# Reading a nanobody interface on *Enterococcus faecalis* holo-ACP synthase

## How the starting design sits

The target is holo-[acyl-carrier-protein] synthase from *Enterococcus faecalis*, an enzyme that attaches the phosphopantetheine arm to acyl carrier protein. The binder is a nanobody, numbered sequentially along the chain shown.

Target sequence: MIKGIGIDAVELSRIKPIVEKQGSFIQRVLTPNELTLFEKLSTKRQIEFLAGRFACKEAFSKAWGTGIGKVGLQDIEVLTEKTGAPYVANSPHNGKVFVSITHTETMAIAQIVLESE

Starting design: QVKLEESGGGLVQAGGSLRLSCAASGSIGGIDSIGWFRQAPGKEREFVADIWMDDGSTYYADSVKGRFTIYRDNYKNTVYLQMNSLKPEDTAVYYCNADDYKRGLDYWGQGTQVTVSS

The two are predicted to dock like this:
Amino acid sequence: MIKGIGIDAVELSRIKPIVEKQGSFIQRVLTPNELTLFEKLSTKRQIEFLAGRFACKEAFSKAWGTGIGKVGLQDIEVLTEKTGAPYVANSPHNGKVFVSITHTETMAIAQIVLESE
Amino acid sequence: QVKLEESGGGLVQAGGSLRLSCAASGSIGGIDSIGWFRQAPGKEREFVADIWMDDGSTYYADSVKGRFTIYRDNYKNTVYLQMNSLKPEDTAVYYCNADDYKRGLDYWGQGTQVTVSS
């Protein structure tokens, strides 16, 4: 049974100055394992990666709703399969979490589906 | 709007200490983080440290880890940067910065000079 659906879009132009500023936002959004993936990327790929992960975590929050408790950005971990496909490695949801992330030249878009067991 | 006022800068000998203060006022309810950047003459501005308002998490540039400590006084809306074991390369104008990531806005103070002599 589907428990929630969320979608979010993040403009790359919003993320570019964040990556260039090198402030703490990157470490705040990305888990240590995600940061390891991020650090290996070129600057262009870093902007897309951060935008995608941020959109994914915002989409998760929308799917989770305003229910019991807030969802922190560090509570959601989105890693990459060897095929390149994203997957949710950790979240506060006790069922299956499905994710899809795409980007255009100007934005990243993420969708989350929460399924009960 | 948000106003940031820095204080505590000055001249100090290498190995000495200073404490910077950033007093925040105005519409501060939406601020996610408050912290410090610094800019030496002829160099790019760089991140020093910040603290996040929701859970008190702190982040530091590698160059200052173990020497600088950031903390806040919840009652005064003030963020402090304790700078110990200062080196000449810490000489810079230190700017307080407050971020509102949800609105895509940030705010900057006017800066306070820190000079570390040999």
């Amino acid at each position: 049974m589907i428990k929630g659906i969320g979608i979010d879009a993040v403009e790359l132009s919003r993320i570019k100055p964040i990556v260039e500023k090198q402030g703490s936002f990157i470490q705040r959004v990305l888990t240590p394992n995600e940061l390891t993936l991020f650090e290996k990327l070129s600057t262009k790929r870093q902007i897309e990666f951060l935008a995608g992960r941020f959109a994914c975590k915002e989409a998760f929050s929308k799917a989770w709703g305003t229910g019991i408790g807030k969802v922190g950005l560090q509570d959601i971990e989105v890693l990459t399969e060897k095929t390149g496909a994203p997957y949710v490695a950790n979240s506060p949801h006790n069922g299956k979490v499905f994710v899809s992330i795409t980007h255009t030249e100007t934005m990243a878009i993420a969708q989350i589906v929460l399924e009960s067991e | 709007q948000v106003k940031l006022e820095e204080s505590g800068g000055g001249l100090v000998q290498a190995g000495g200490s200073l404490r910077l203060s950033c007093a925040a006022s105005g519409s501060i309810g939406g601020i996610d983080s408050i912290g410090w950047f610094r800019q030496a003459p002829g160099k790019e501005r760089e991140f020093v440290a910040d603290i996040w308002m929701d859970d008190g998490s702190t982040y530091y540039a590698d160059s200052v880890k173990g020497r600088f400590t950031i903390y806040r006084d919840n009652y005064k809306n003030t963020v402090y940067l304790q700078m110990n074991s200062l080196k000449p390369e810490d000489t810079a104008v230190y700017y307080c910065n407050a971020d509102d990531y949800k609105r895509g806005l940030d705010y900057w103070g006017q800066g306070t000079q820190v000079t570390v002599s040999s």

Everything here is computed: a model predicts the structures and its judgment, not a laboratory measurement, ranks each mutant.

The nanobody sits on a mostly helical stretch of the target, from Ser13 to Arg28. This surface mixes positive charge (Arg14, Lys21, Arg28) with greasy patches (Ile18, Phe25). In CDR2, binder Asp54 and Asp55 form salt bridges with target Arg28, Asp50 hydrogen-bonds to Ser24, and Trp52 and Tyr59 lie against the same region. In CDR3, binder Asn97, Asp99 and Asp106 engage target Lys21, while Tyr101 reaches Arg14 and Phe25. Framework residues Phe37, Phe47 and Trp108 add contacts around Lys21 and Gly23.

This design is the first reference. Each mutant is compared with the reference of its moment, and replaces it only if predicted to bind better.

## CDR2 at Arg28, CDR3 at Lys21

What happens if CDR2 trades charge for grease? One mutant carries D55S and S57L. Binder Asp55 holds a salt bridge with target Arg28; Ser57 only grazes that arginine. The mutant is much less likely to bind, by the model, and the reference stays. The model cannot place it reliably, so its new contacts are unknown. Losing a negative charge opposite an arginine is a plausible cause, but the two edits are not separated.

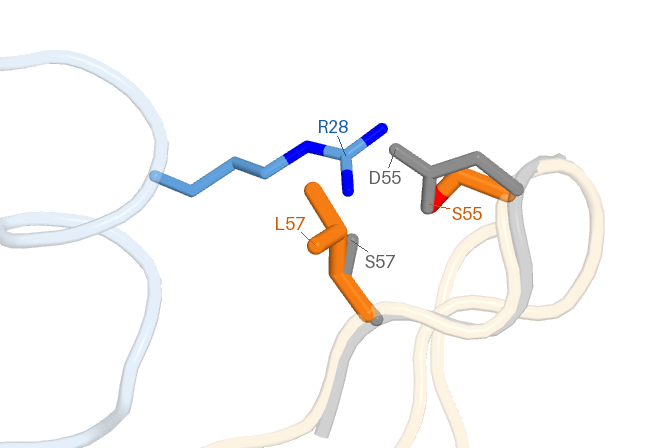
D55S and S57L near target Arg28, with old side chains gray, new ones orange and the target blue, the mutant laid onto the reference's pose. Only one of the repeated predictions is pictured each time, with dashes for its possible hydrogen bonds; a bond that most other predictions lack is treated as absent in the text.

Could a large aromatic ring do more in CDR3 than a small polar group? N97W replaces binder Asn97, which hydrogen-bonds to target Lys21. Predicted binding is weaker, and the reference is kept. Trp97 makes only slight contact with Lys21 and Gly23, and neighboring Asp99 loses its salt bridge with Lys21. Phe47 now touches target Ser24 and Tyr101 touches Phe54, without making up the difference. Probably the bulky ring disturbs a spot suited to small, polar side chains.

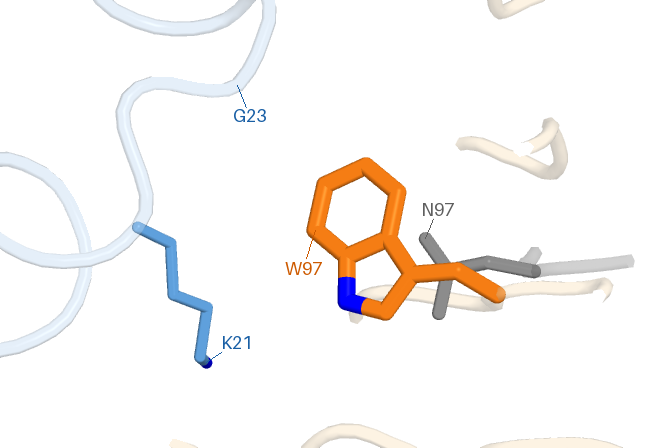
N97W near target Lys21 and Gly23.

How much do two CDR2 polar groups matter? D50S and Y59F come together. Binder Asp50 hydrogen-bonds to target Ser24; Tyr59 lies against Ser24, Gln27 and Arg28. In silico, this mutant performs about as well as the reference, which therefore stays. Ser50 keeps the hydrogen bond and Phe59 keeps all three contacts. Ser57 and Tyr101 gain hydrogen bonds to target Arg28 and Arg14, and Phe47 shifts from Gly23 to Ser24. The likely reading is that serine is polar enough at 50, and that the ring does most of the work at 59.

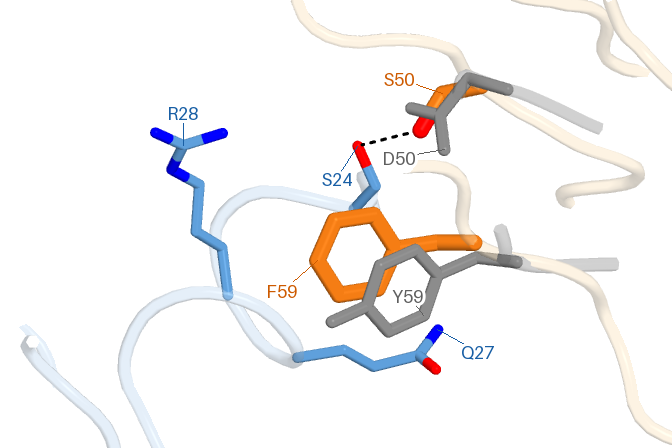
D50S and Y59F near target Ser24, Gln27 and Arg28.

Does binder Asp99 need its charge? It forms a salt bridge with target Lys21, and D99Q keeps a polar side chain of similar character but removes the charge. Predicted binding is essentially unchanged, so the edit is not carried forward. Gln99 hydrogen-bonds to Lys21 instead, and Phe47 picks up Ser24. A polar partner for the lysine seems to be enough here.

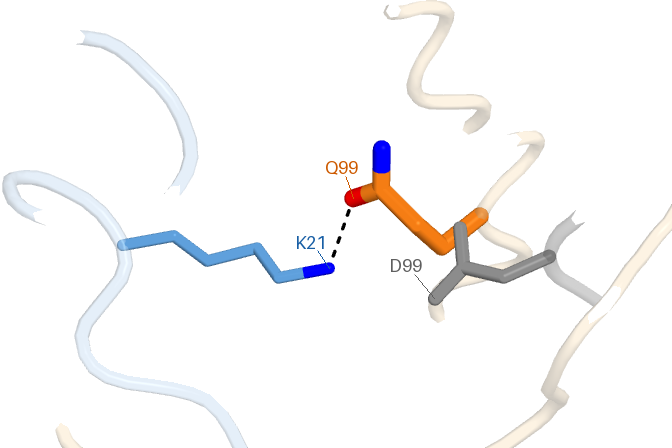
D99Q near target Lys21.

## CDR3 at Phe25, CDR2 at Ser24

Can the loop tolerate a proline at 101? Binder Tyr101 uses its backbone to hydrogen-bond to target Arg14 and rests its side chain on Phe25. With Y101P alone, the mutant falls far behind the reference in silico, and the edit is dropped. No dependable placement emerges. Proline is rigid and lacks the aromatic ring, either of which could upset this contact.

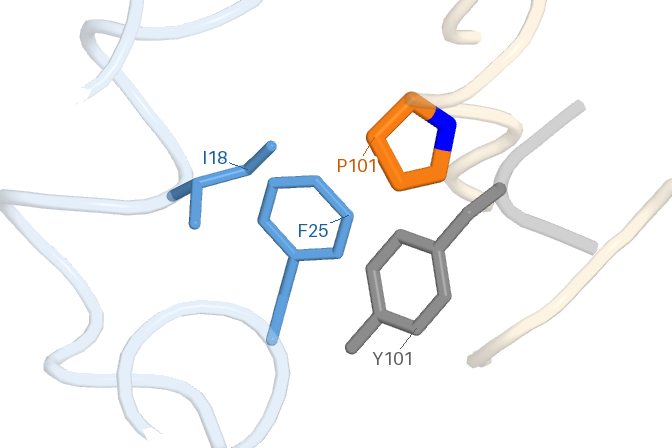
Y101P near target Ile18 and Phe25.

What if both loops lose something at once? Y59L swaps the ring that covers target Ser24, Gln27 and Arg28 for a smaller greasy group, while D99S shortens the side chain that pairs with Lys21. The model predicts much weaker binding, and the reference holds. Again the pose is uncertain. Leucine lacks the flat ring that phenylalanine retained, and serine may be too short to reach the lysine, but the result belongs to the pair.

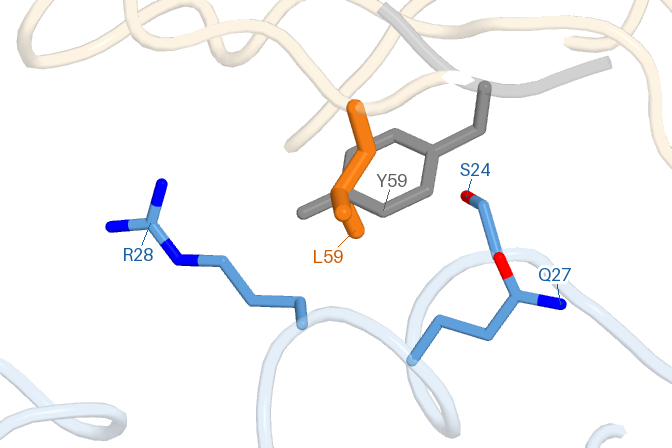
Y59L near target Ser24, Gln27 and Arg28.

Would gentler substitutions at 50 and 101 pass? D50T alters the residue hydrogen-bonded to target Ser24, and Y101F removes only the hydroxyl from the side chain resting on Phe25. Far from passing, this mutant strongly underperforms the reference, which remains in place. Its position on the target is unclear, so the contacts don't explain the drop, nor do they show which edit matters more.

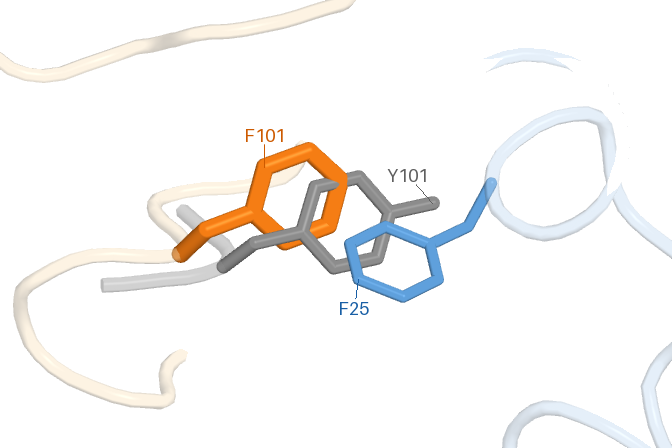
Y101F near target Phe25, the mutant laid onto the reference's pose.

Is the larger ring the better one at 52? Binder Trp52 hydrogen-bonds to target Ser24 and lies against Phe25 and Arg28; W52Y offers a smaller ring with a hydroxyl. Predicted binding is stronger, and W52Y is carried into a new reference. Tyr52 keeps the hydrogen bond to Ser24 and the contact with Arg28, and its side chain adds a hydrogen bond to the backbone of Phe25. Phe47 moves from Gly23 to Ser24. The gain probably comes from combining a ring with a polar group.

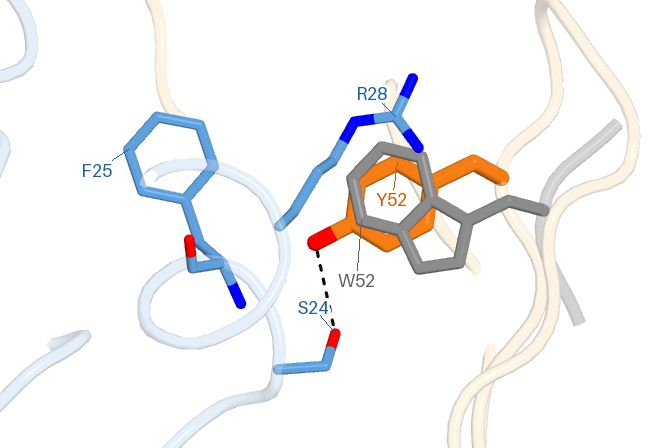
W52Y near target Ser24, Phe25 and Arg28.

## Both loops against the charged helix face

Y59F returns, now with R103Y: what should we expect? Binder Tyr59 still covers target Ser24, Gln27 and Arg28, while Arg103 in CDR3 lightly touches Arg14. The mutant is far less likely to bind, by the model, and neither edit is kept. Phe59 loses Gln27 but keeps the other two contacts, and Tyr103 touches Arg14 as lightly as before. Such small changes don't account for so large a drop. Because Y59F was tolerated beside D50S, its role here stays open.

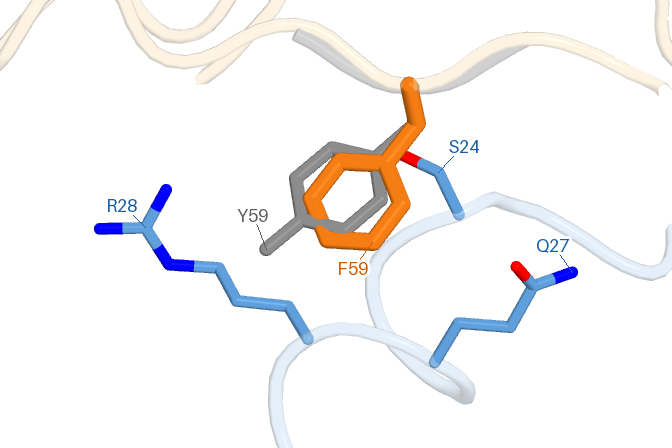
Y59F near target Ser24, Gln27 and Arg28.

If glutamine can stand in for binder Asp99, can leucine? D99L, tested alone, replaces the salt bridge to target Lys21 with a greasy side chain. It underperforms by a wide margin in silico, and Asp99 stays. The model finds no trustworthy placement. Leucine is close to glutamine in size but offers the lysine no polar partner, which is the likely problem.

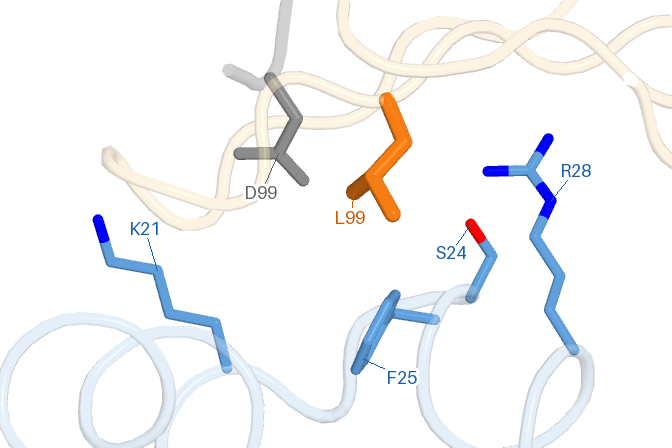
D99L near target Lys21, Ser24, Phe25 and Arg28.

What about adding charge at the edges? S57R places a positive side chain where Ser57 grazes target Arg28, and G104D places a negative one where Gly104 grazes Arg14. Predicted binding is much weaker, and the reference is unchanged. The mutant's pose can't be trusted. Arginine facing arginine would be expected to repel, whereas G104D looks reasonable on charge alone; the pair does not reveal which edit does the harm.

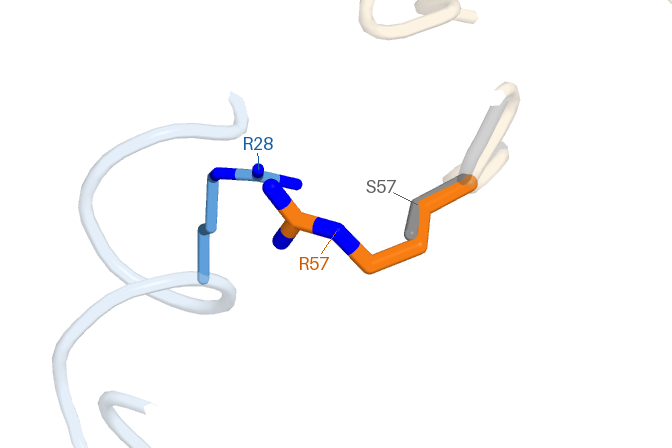
S57R near target Arg28, the mutant laid onto the reference's pose.

Could a negative charge at 52 pair with Arg28? Y52E tries it, giving up hydrogen bonds to target Ser24 and the Phe25 backbone as well as contact with Arg28. D106A comes along, removing an acid that forms a salt bridge with Lys21. The model ranks this mutant far below the reference, and both edits are dropped. It yields no clear pose. The loss of the ring and of one acid are both suspects.

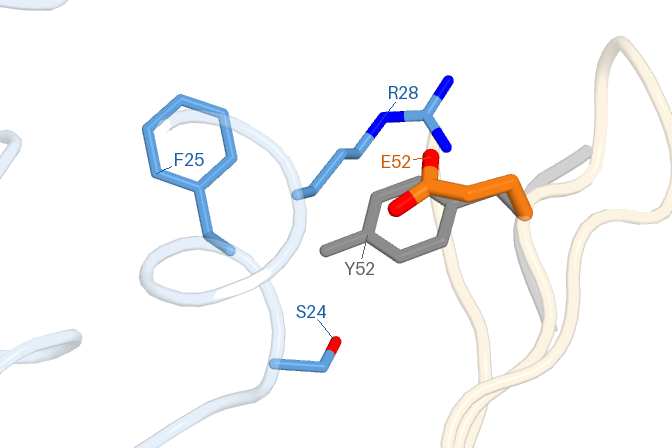
Y52E near target Ser24, Phe25 and Arg28, the mutant laid onto the reference's pose.

How much of the grip on Lys21 can be trimmed? N97S and D99P change two CDR3 residues that hold it, Asn97 by a hydrogen bond and Asp99 by a salt bridge. In silico the mutant does far worse, and the reference survives. The pose is lost. Proline cannot replace the acid's charge or polarity, a likely contributor, though N97S is not tested by itself.

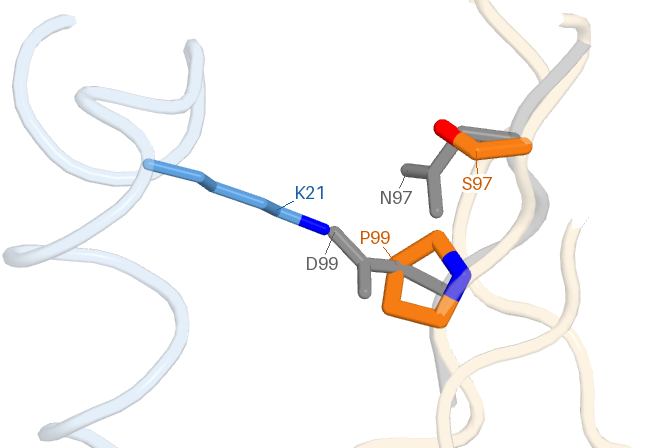
N97S and D99P near target Lys21, the mutant laid onto the reference's pose.

## The Arg28 acid and the Phe25 contact

Is binder Asp55 important in its own right? D55V changes nothing else, replacing the salt bridge to target Arg28 with a greasy side chain. Predicted binding is far weaker, so Asp55 remains. The model can't confidently dock the mutant. Valine has no charge to offer the arginine, which fits the earlier failure of D55S beside S57L.

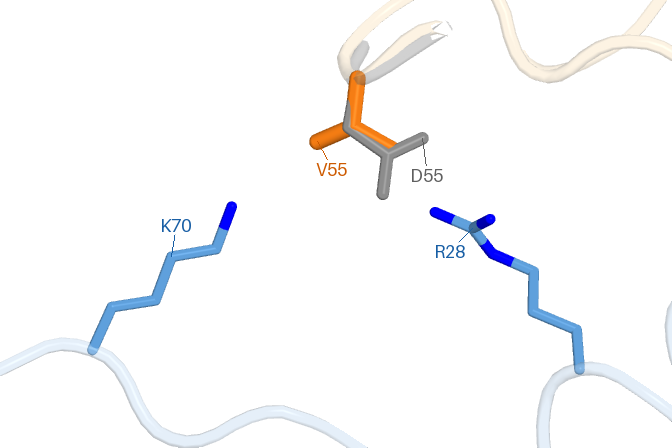
D55V near target Arg28 and Lys70, the mutant laid onto the reference's pose.

Must residue 101 be aromatic? In the current reference, binder Tyr101 hydrogen-bonds through its backbone to target Arg14 and lies against Ile18 and Phe25. Y101L replaces the ring with a greasy side chain, and K102R swaps one positive residue for another that, like the first, only brushes Arg14. The mutant outperforms the reference in silico, and both edits are carried forward. Yet the listed contacts are the same as before, so they don't explain the gain. Leucine plausibly suits the greasy pair, but the credit can't be divided.

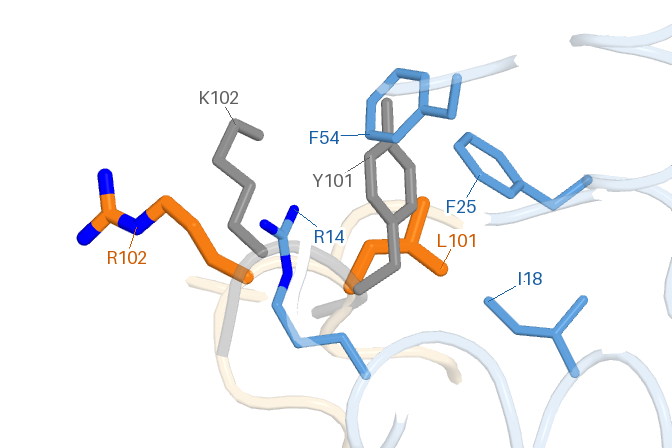
Y101L and K102R near target Arg14, Ile18, Phe25 and Phe54.

Can polarity without a ring serve at 52, and a longer acid at 99? Y52Q removes the ring that engages target Ser24, Phe25 and Arg28; D99E keeps the charge facing Lys21. This mutant is much less likely to bind, by the model, and is not adopted. Gln52 touches only Arg28, losing both hydrogen bonds. Glu99 keeps the salt bridge and reaches Ile18, but Asp54 and Asp55 lose theirs with Arg28, only partly replaced by one from Asp50. The disrupted CDR2 contacts likely matter, though the edits remain entangled.

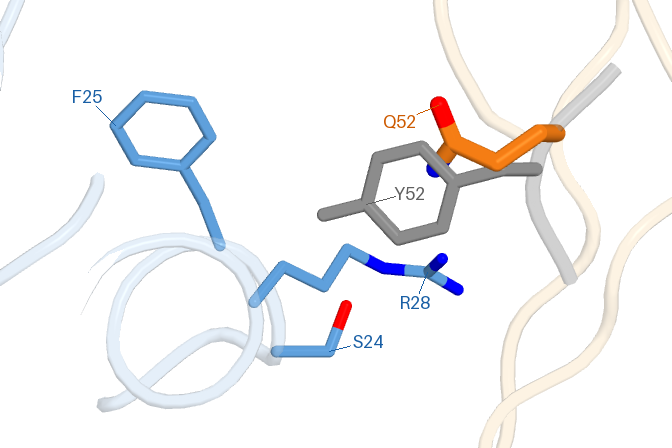
Y52Q near target Ser24, Phe25 and Arg28.

## The final complex

The best design is therefore the starting nanobody with W52Y, Y101L and K102R. Its predicted binding is far stronger than the start's, though the model is only moderately confident in the interface.

Final design: QVKLEESGGGLVQAGGSLRLSCAASGSIGGIDSIGWFRQAPGKEREFVADIYMDDGSTYYADSVKGRFTIYRDNYKNTVYLQMNSLKPEDTAVYYCNADDLRRGLDYWGQGTQVTVSS

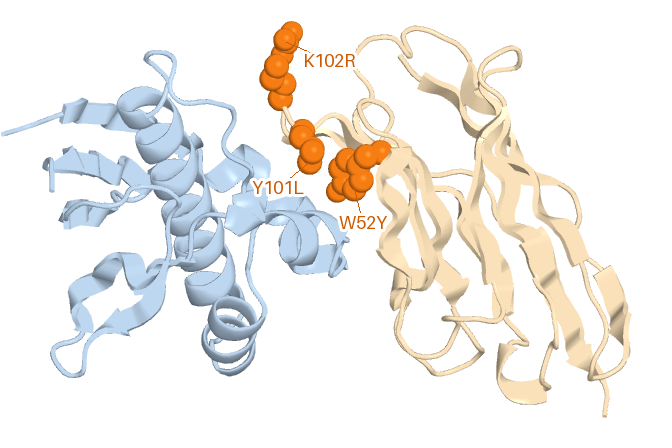
The whole final complex, target pale blue and binder pale orange, with side chains that differ from the start as orange spheres.

## What this target wants from a binder

The predictions favor acids facing the target's positive charges. At Arg28, Asp55 is the clearest case: valine alone fails badly. Asp54 makes the same kind of contact but is never edited. At Lys21, residue 99 should be polar: aspartate and glutamine both serve, while leucine fails alone. Serine, proline and glutamate fail there only in company, so their verdicts are less certain. Asn97 is best left small and polar, since tryptophan weakens predicted binding. Asp106 looks useful, but its removal is tested only alongside Y52E.

Position 52 favors a ring with a polar group, tyrosine over tryptophan; glutamate and glutamine do poorly, each with a second edit present. Position 59 probably wants a ring, although phenylalanine has mixed results. At 50, a hydrogen bond to Ser24 seems sufficient, and serine can supply it.

Near Ile18 and Phe25, residue 101 favors a greasy side chain. Leucine appears in the best design, with K102R, and proline should be avoided. Above all, the predictions warn against putting grease where the target presents a charge.